# Tuning a minibinder against an Asgard SpoVT-AbrB domain-containing protein

Our target was a SpoVT-AbrB domain-containing protein from the Asgard group: MNKEQILRSTLNLNIIENHNLLYFNIPKEIVQKLALTANDLLEYDVRENLFFFRKKGSQSKPKKIQHNIFSGLQVERNVTRNNTVLRTNLPKEVAQPLAIKKGDKVEIIFDGKVIVGHKKL

Our starting point was an 88-residue minibinder: MSEEERKEMNKRLKEILDEIYEIISILRKKVEEKKKKGDKDYKEIKEIVKILKEIIEEISKLPGLSNEVKAHANFNLIALDSIEEAIQ

Predicted complex (target, then binder):
Amino acid sequence: MNKEQILRSTLNLNIIENHNLLYFNIPKEIVQKLALTANDLLEYDVRENLFFFRKKGSQSKPKKIQHNIFSGLQVERNVTRNNTVLRTNLPKEVAQPLAIKKGDKVEIIFDGKVIVGHKKL
Amino acid sequence: MSEEERKEMNKRLKEILDEIYEIISILRKKVEEKKKKGDKDYKEIKEIVKILKEIIEEISKLPGLSNEVKAHANFNLIALDSIEEAIQ
């Protein structure tokens, strides 16, 4: 077993609701690995029962050979600061197809480059 | 298929995808090592990536996959695409 066998993180999101909008606090590991700051933009996509997000502007090359994500849904949300944490909306374009509501268990998978999420159960 | 059979299948598929991710992690390190040495022979790595993608694509065709299994399958495919980009 090499020392980098556990680079992948499985993280749970706490889905917050305020005025019928959904938010989550961005896990500090993701903030650090993506070097997120307030006013950065996150791009989202939805495919089947999954959602994906990434920092906008983080791609330096065309994605011709990449798996076909981020190709159709053009939904972006700001990163905002709430005290010591960074927060962002979970867009309705993501939440509605996946039936995500406050209190649902949402899991994301992250290794410093790719974030894939799903509603658990 | 019964609910218990579906849960057992998904548990086993998750274990397989975790093992595949361990291999992907090793391949990332080998690519980094080769780049540091100026070694441009990626033949073995390309072959392994192809095999892993084929396995994950076959898994993805199975009926009754949990959202967790689908998420890990897609995660691994994206990671493999990233390796292919790095060695082309």
């Amino acid at each position: 077993m090499n020392k980098e066998q556990i680079l992948r993180s499985t993280l749970n999101l706490n889905i917050i609701e305020n005025h019928n909008l959904l938010y989550f606090n961005i896990p500090k590991e993701i903030v650090q690995k993506l070097a997120l700051t307030a006013n950065d933009l996150l791009e989202y996509d939805v495919r089947e029962n999954l959602f994906f997000f990434r920092k906008k502007g983080s791609q330096s090359k065309p994605k011709k050979i990449q798996h076909n994500i981020f190709s159709g849904l053009q939904v972006e949300r700001n990163v905002t600061r709430n005290n010591t944490v960074l927060r962002t909306n979970l867009p309705k374009e993501v939440a509605q197809p996946l039936a995500i509501k406050k209190g649902d268990k949402v899991e994301i998978i992250f290794d410093g480059k790719v974030i894939v999420g799903h509603k658990k159960l | 298929m019964s609910e218990e059979e579906r849960k057992e299948m998904n548990k086993r598929l998750k274990e397989i995808l975790d093992e595949i991710y361990e291999i992907i992690s090793i391949l990332r390190k080998k690519v980094e090592e080769k780049k540091k040495k100026g070694d441009k022979d990626y033949k073995e790595i390309k072959e392994i990536v192809k095999i892993l993608k084929e396995i994950i694509e076959e898994i993805s065709k199975l009926p009754g996959l949990s959202n967790e299994v689908k998420a890990h399958a897609n995660f691994n495919l994206i990671a493999l695409d990233s390796i292919e980009e790095a060695i082309q």

Let's begin with the site. The binder's third helix lay across the target's strands, with binder Phe75 and Ile78 on a hydrophobic patch that included target Phe52, Ile109, Val114 and Val116. Nearby were the target's charged Arg8, Glu107 and Asp111, and the binder's first helix reached both Arg8 and Asp111.

All structures here were computer models, and the effects on binding were predicted from them rather than measured. Each trial made one or more swaps in the running best and was compared with it.

## Trial 1: p.Tyr21Glu and p.Asp81His

Together, p.Tyr21Glu and p.Asp81His were expected to hurt badly. In the first helix, binder Tyr21 had leaned against target Arg8 and hydrogen-bonded to target Asp111, while binder Asp81 had only grazed the surface. The variant could not be placed reliably. Trading an aromatic ring for a negative charge near Asp111 was a plausible cause, though the swaps were not separated.

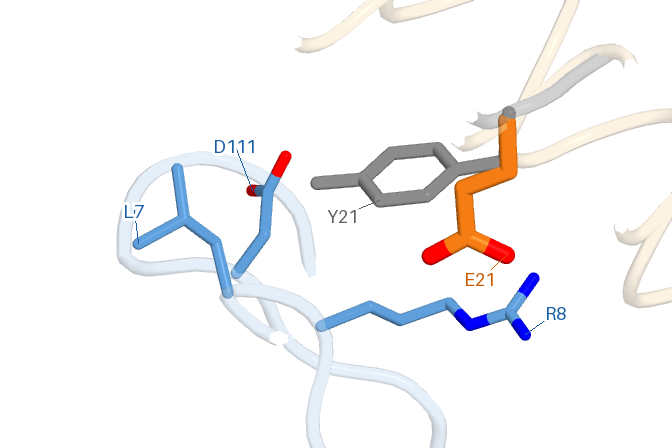
The p.Tyr21Glu swap overlaid on the earlier pose, with the old side chain gray, the new one orange, and target Leu7, Arg8 and Asp111 blue. Throughout, dashed lines are the polar contacts of just the one model drawn; the text goes by what most predictions agree on, which may be fewer bonds.

## Trial 2: p.Ala71Arg and p.His72Glu

With p.Ala71Arg and p.His72Glu in the third helix, the design was expected to be a much weaker binder. Binder Ala71 had sat against target His118, and binder His72 had hydrogen-bonded to target Arg8. No dependable pose emerged, perhaps because arginine needed more room than alanine had occupied.

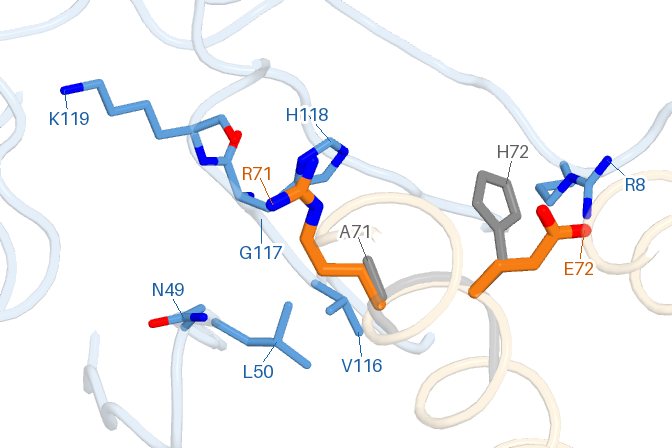
The p.Ala71Arg and p.His72Glu swaps overlaid on the earlier pose, near target Arg8, Val116 and His118.

## Trial 3: p.Asn74Met and p.Leu77Glu

The pair p.Asn74Met and p.Leu77Glu was expected to make little difference. Binder Met74 kept asparagine's contact with target Leu50 and also reached Phe52. Binder Glu77 hydrogen-bonded to target His67, which leucine had only brushed. These added contacts brought no evident benefit, and the starting design remained the running best.

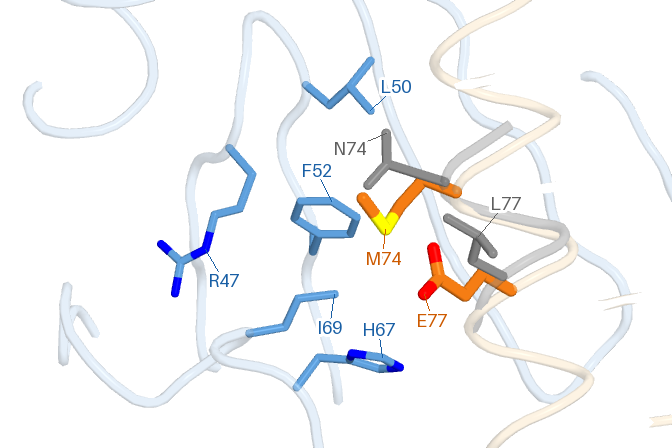
The p.Asn74Met and p.Leu77Glu swaps beside target Leu50, Phe52 and His67.

## Trial 4: p.Glu68Arg

On its own, p.Glu68Arg was expected to help. Early in the third helix, binder Glu68 had held its negative charge close to target Glu107. Arginine turned that likely repulsion into a salt bridge and also rested against target His118. Here we could credit a single swap, and it was carried forward.

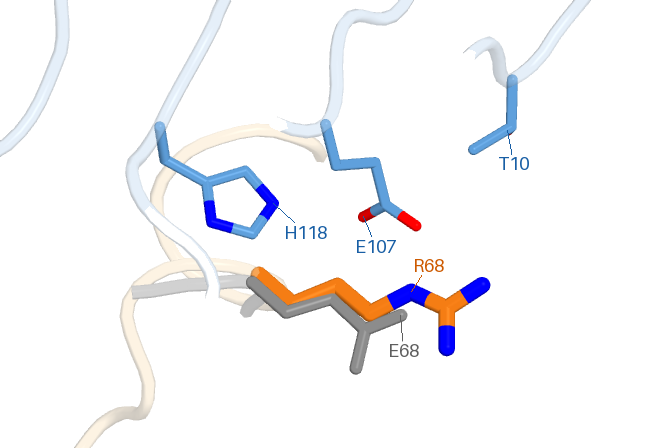
The p.Glu68Arg swap with target Thr10, Glu107 and His118.

## Trial 5: p.Ala79Asn and p.Ser82Phe

Adding p.Ala79Asn and p.Ser82Phe gave what was expected to be a stronger binder. Neither old residue, toward the end of the third helix, had made a lasting contact. Now binder Asn79 hydrogen-bonded to target Asp111, and binder Phe82 lay against target Ser60 and Val114. The pair apparently extended the interface, and both swaps joined the running best.

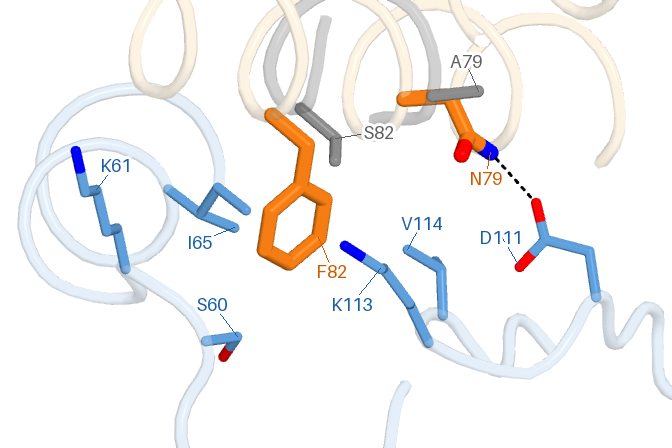
The p.Ser82Phe and p.Ala79Asn swaps near target Ser60, Asp111 and Val114.

## Trial 6: p.Tyr21Val, p.Lys70Ile and p.Phe75Glu

The combination of p.Tyr21Val, p.Lys70Ile and p.Phe75Glu was expected to hurt severely. Binder Tyr21 had touched target Arg8, binder Lys70 had touched target Leu50, and binder Phe75 had covered the hydrophobic patch. The variant had no trustworthy pose. Burying a carboxylate on that patch would probably be costly, although the other swaps may have contributed.

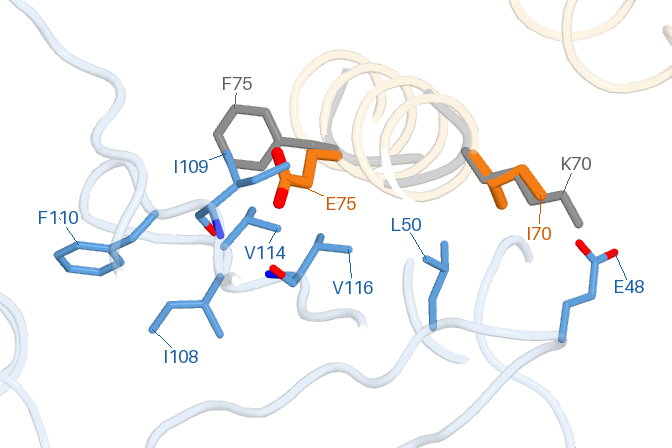
The p.Phe75Glu and p.Lys70Ile swaps overlaid on the earlier pose, with target Leu50, Ile109, Val114 and Val116.

## Trial 7: p.Phe75Trp, p.Phe82Ile and p.Glu85His

A far weaker binder was expected from p.Phe75Trp, p.Phe82Ile and p.Glu85His. Both binder phenylalanines had contacted target Val114, whereas binder Glu85 had skimmed the target loop around Pro62. Without a reliable new pose, we could only suspect that tryptophan was too large for the space at position 75.

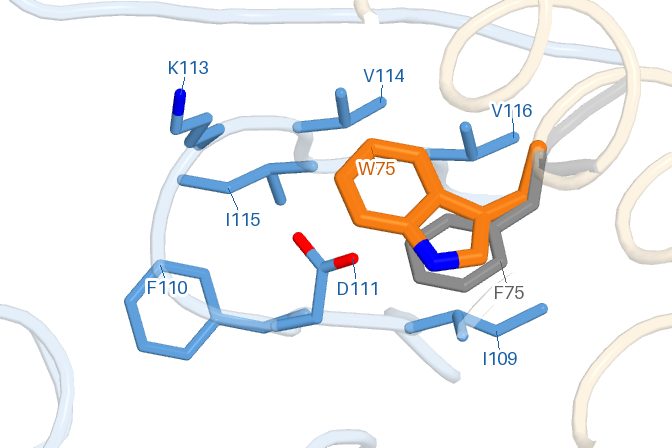
The p.Phe75Trp swap overlaid on the earlier pose, among target Ile109, Phe110, Val114 and Val116.

## Trial 8: p.Arg28Thr, p.His72Arg and p.Asn74Ala

Taken together, p.Arg28Thr, p.His72Arg and p.Asn74Ala were expected to help. Binder Thr28 gave up arginine's salt bridge to target Asp111. Binder Arg72 gained one with target Glu107, but replaced histidine's hydrogen bond to target Arg8 with a nearby like charge. Binder Ala74 touched target Phe52 instead of Leu50.

Elsewhere, binder Phe82 reached target Lys113, and binder Lys14 no longer sat close to target Arg8. This mixed balance offered no single explanation, but all three swaps were kept.

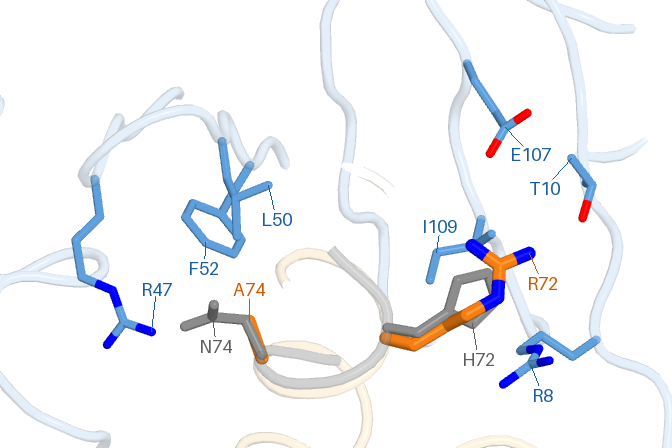
The p.His72Arg and p.Asn74Ala swaps with target Arg8, Leu50, Phe52 and Glu107.

## Trial 9: p.Arg72Phe, p.Phe75His and p.Asn76Asp

The design carrying p.Arg72Phe, p.Phe75His and p.Asn76Asp was expected to be a stronger binder. Notice how all three met target Arg8. Binder Phe72 lost the salt bridge to target Glu107 but set a neutral ring against Arg8, Thr10 and Ile109. Binder Asp76 formed a salt bridge with Arg8, which asparagine had scarcely reached.

Binder His75 kept most of phenylalanine's neighbours while hydrogen-bonding to Arg8 and the backbone of target Val114. Better accommodation of Arg8 plausibly explained the joint gain, and this became the running best.

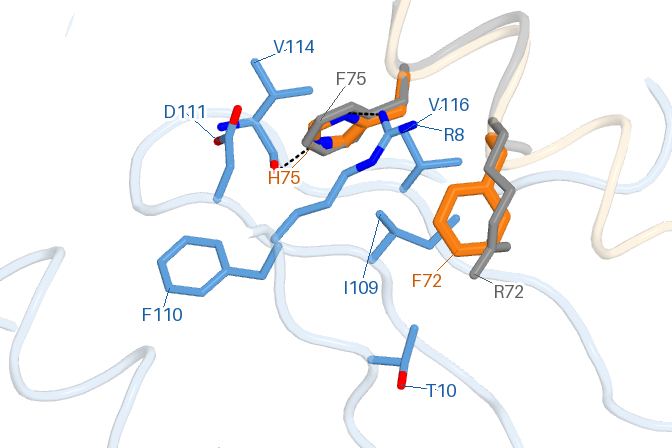
The p.Phe75His and p.Arg72Phe swaps beside target Arg8, Thr10, Ile109 and Val114.

## Trial 10: p.Glu57Phe

The lone swap p.Glu57Phe was expected to leave binding about the same. In the second helix, binder Glu57 had only brushed target Gln66, and phenylalanine found no consistent partner. Although binder Phe82 lost a contact with target Gln59, position 57 seemed too peripheral to matter much. The swap was dropped.

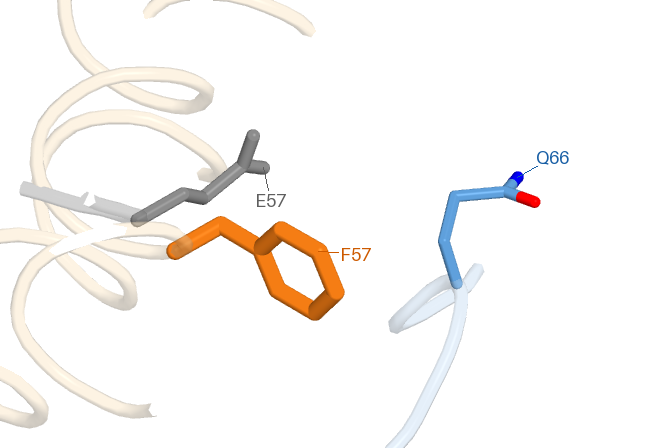
The p.Glu57Phe swap and target Gln66.

## Trial 11: p.Asn79Ser and p.Phe82Arg

Introducing p.Asn79Ser and p.Phe82Arg was expected to hurt greatly. Binder Ser79 lost the hydrogen bond to target Asp111. Binder Arg82 formed a salt bridge with that aspartate but abandoned the ring's contacts with target Gln59, Pro62 and Val114. Binder Tyr21 also let go of Asp111, while binder His75 hydrogen-bonded to it in place of the Val114 backbone. The new bonds apparently could not repay those losses.

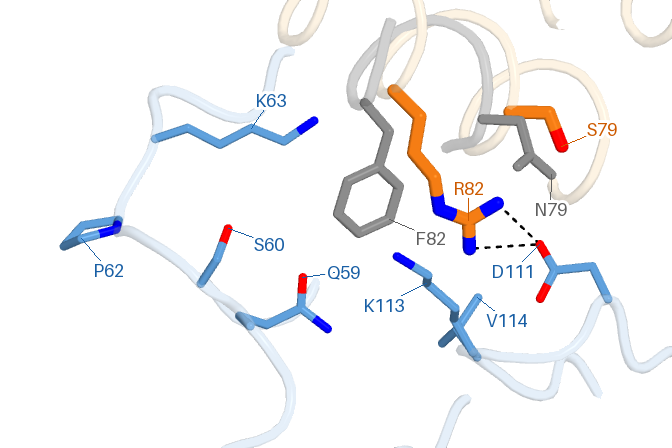
The p.Phe82Arg and p.Asn79Ser swaps with target Gln59, Pro62, Asp111 and Val114.

## Trial 12: p.Asn67Thr, p.His75Trp and p.Ile78Trp

After p.Asn67Thr, p.His75Trp and p.Ile78Trp, the design was expected to be a much weaker binder. Binder Asn67 had hydrogen-bonded to target Asn49, binder His75 had bridged target Arg8 and Val114, and binder Ile78 had nestled among target Phe52, Ile69 and Val114. No convincing pose remained. Crowding was a reasonable guess, since tryptophan at 75 had again accompanied a large loss, though never alone.

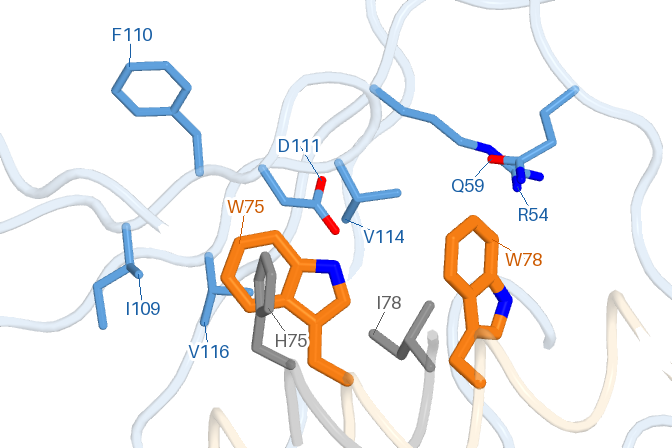
The p.His75Trp and p.Ile78Trp swaps near target Ile109, Asp111, Val114 and Val116.

## Trial 13: p.Asp18Ile, p.Arg68Glu and p.Phe82Asn

The swaps p.Asp18Ile, p.Arg68Glu and p.Phe82Asn were expected to hurt. Binder Ile18 lost aspartate's salt bridge to target Arg8, and binder Glu68 again faced a like charge at target Glu107. Binder Asn82 made only glancing contacts where phenylalanine had fitted against the target's loops. Undoing the earlier gain at 68 probably contributed, but each swap removed something.

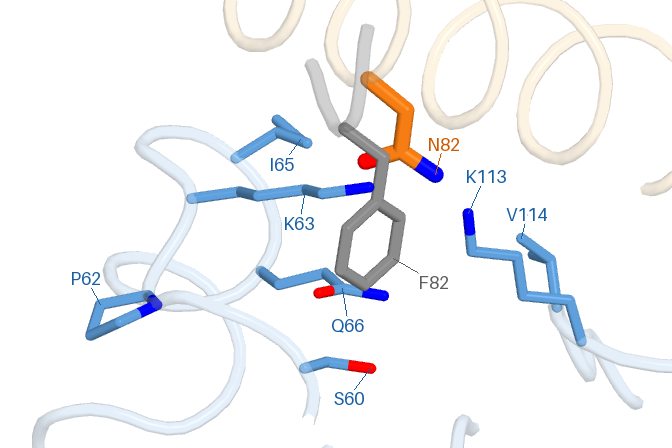
The p.Phe82Asn swap with target Pro62, Lys63, Lys113 and Val114.

## Trial 14: p.Glu22His, p.Ala71His and p.Asn79Val

Combining p.Glu22His, p.Ala71His and p.Asn79Val was expected to give a far weaker binder. Binder His22 kept little of glutamate's contact with target Gln5, and binder Val79 lost the hydrogen bond to target Asp111. Binder His71 gained one with target His118, but the whole binder shifted, and its Asn67 lost its hydrogen bond to target Asn49. As with arginine earlier, extra bulk at 71 may have been hard to accommodate.

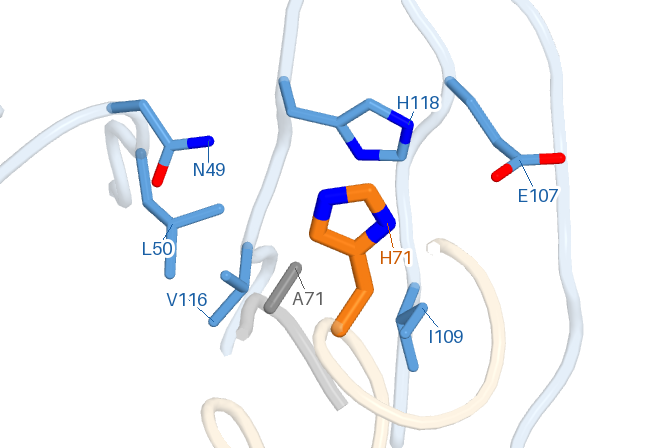
The p.Ala71His swap among target Asn49, Leu50, Val116 and His118.

## Trial 15: p.Arg68Asn and p.Asp76Lys

The pairing of p.Arg68Asn with p.Asp76Lys was expected to hurt a great deal. Binder Arg68 and Asp76 had formed salt bridges with target Glu107 and Arg8, respectively. The variant's placement was uncertain, but losing both charge pairs and bringing a lysine toward Arg8 offered a likely explanation.

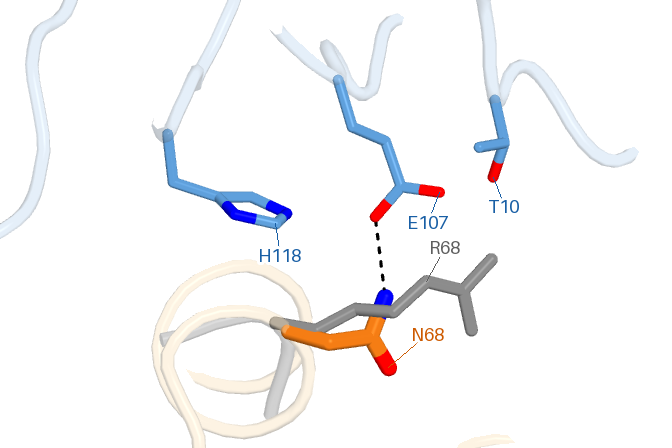
The p.Arg68Asn swap beside target Thr10, Glu107 and His118.

## Trial 16: p.Glu22Met, p.Leu77Ala and p.Phe82Leu

With p.Glu22Met, p.Leu77Ala and p.Phe82Leu, the design was expected to bind about as well as before. Binder Met22 preserved the contact with target Gln5, and neither residue at binder position 77 engaged the target steadily. Binder Leu82 only grazed target Lys113 and Val114, so the ring's fuller contacts seemed dispensable in this combination. The running best stood.

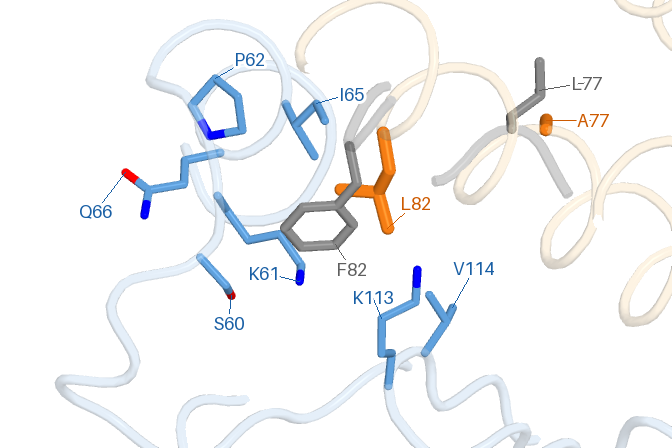
The p.Phe82Leu and p.Leu77Ala swaps with target Pro62, Lys113 and Val114.

## The overall best and what the target wanted

The overall best came from trial 9 and was expected to be a far stronger binder than the start, with a confidently modelled interface. Relative to the start, it carried p.Arg28Thr, p.Glu68Arg, p.His72Phe, p.Asn74Ala, p.Phe75His, p.Asn76Asp, p.Ala79Asn and p.Ser82Phe.

Its sequence was: MSEEERKEMNKRLKEILDEIYEIISILTKKVEEKKKKGDKDYKEIKEIVKILKEIIEEISKLPGLSNRVKAFAAHDLINLDFIEEAIQ

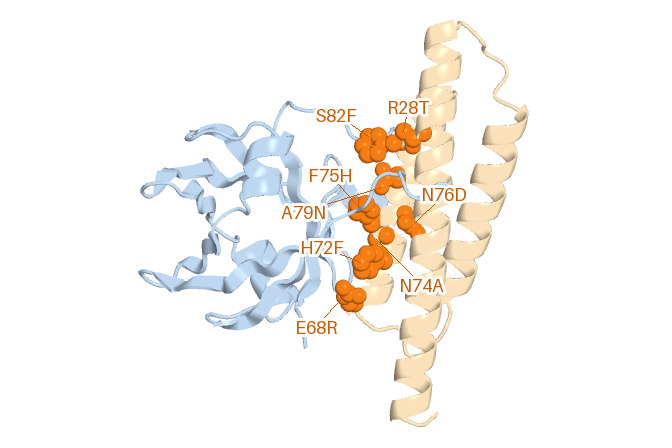
The whole final complex, with the target pale blue, the binder pale orange, and side chains that differ from the start as orange spheres.

So what did the predictions favor? The third helix carried most of the interface, and its clearest preference was arginine at 68, opposite target Glu107. The other lessons came from grouped swaps and were less certain. Around target Arg8, the predictions favored binder acids at 18 and 76 and aromatic rings at 21 and 72. On the hydrophobic patch, they favored binder Ile78 and a modest ring at 75, where histidine could also hydrogen-bond.

At the edges, the favored design had binder Asn67 and Asn79 hydrogen-bonding to target Asn49 and Asp111, and phenylalanine at 82, with leucine apparently tolerated. The predictions argued against enlarging binder Ala71, placing glutamate at 75 or tryptophan at 75 or 78, putting arginine or asparagine at 82, and stripping the partners from target Arg8, Glu107 and Asp111.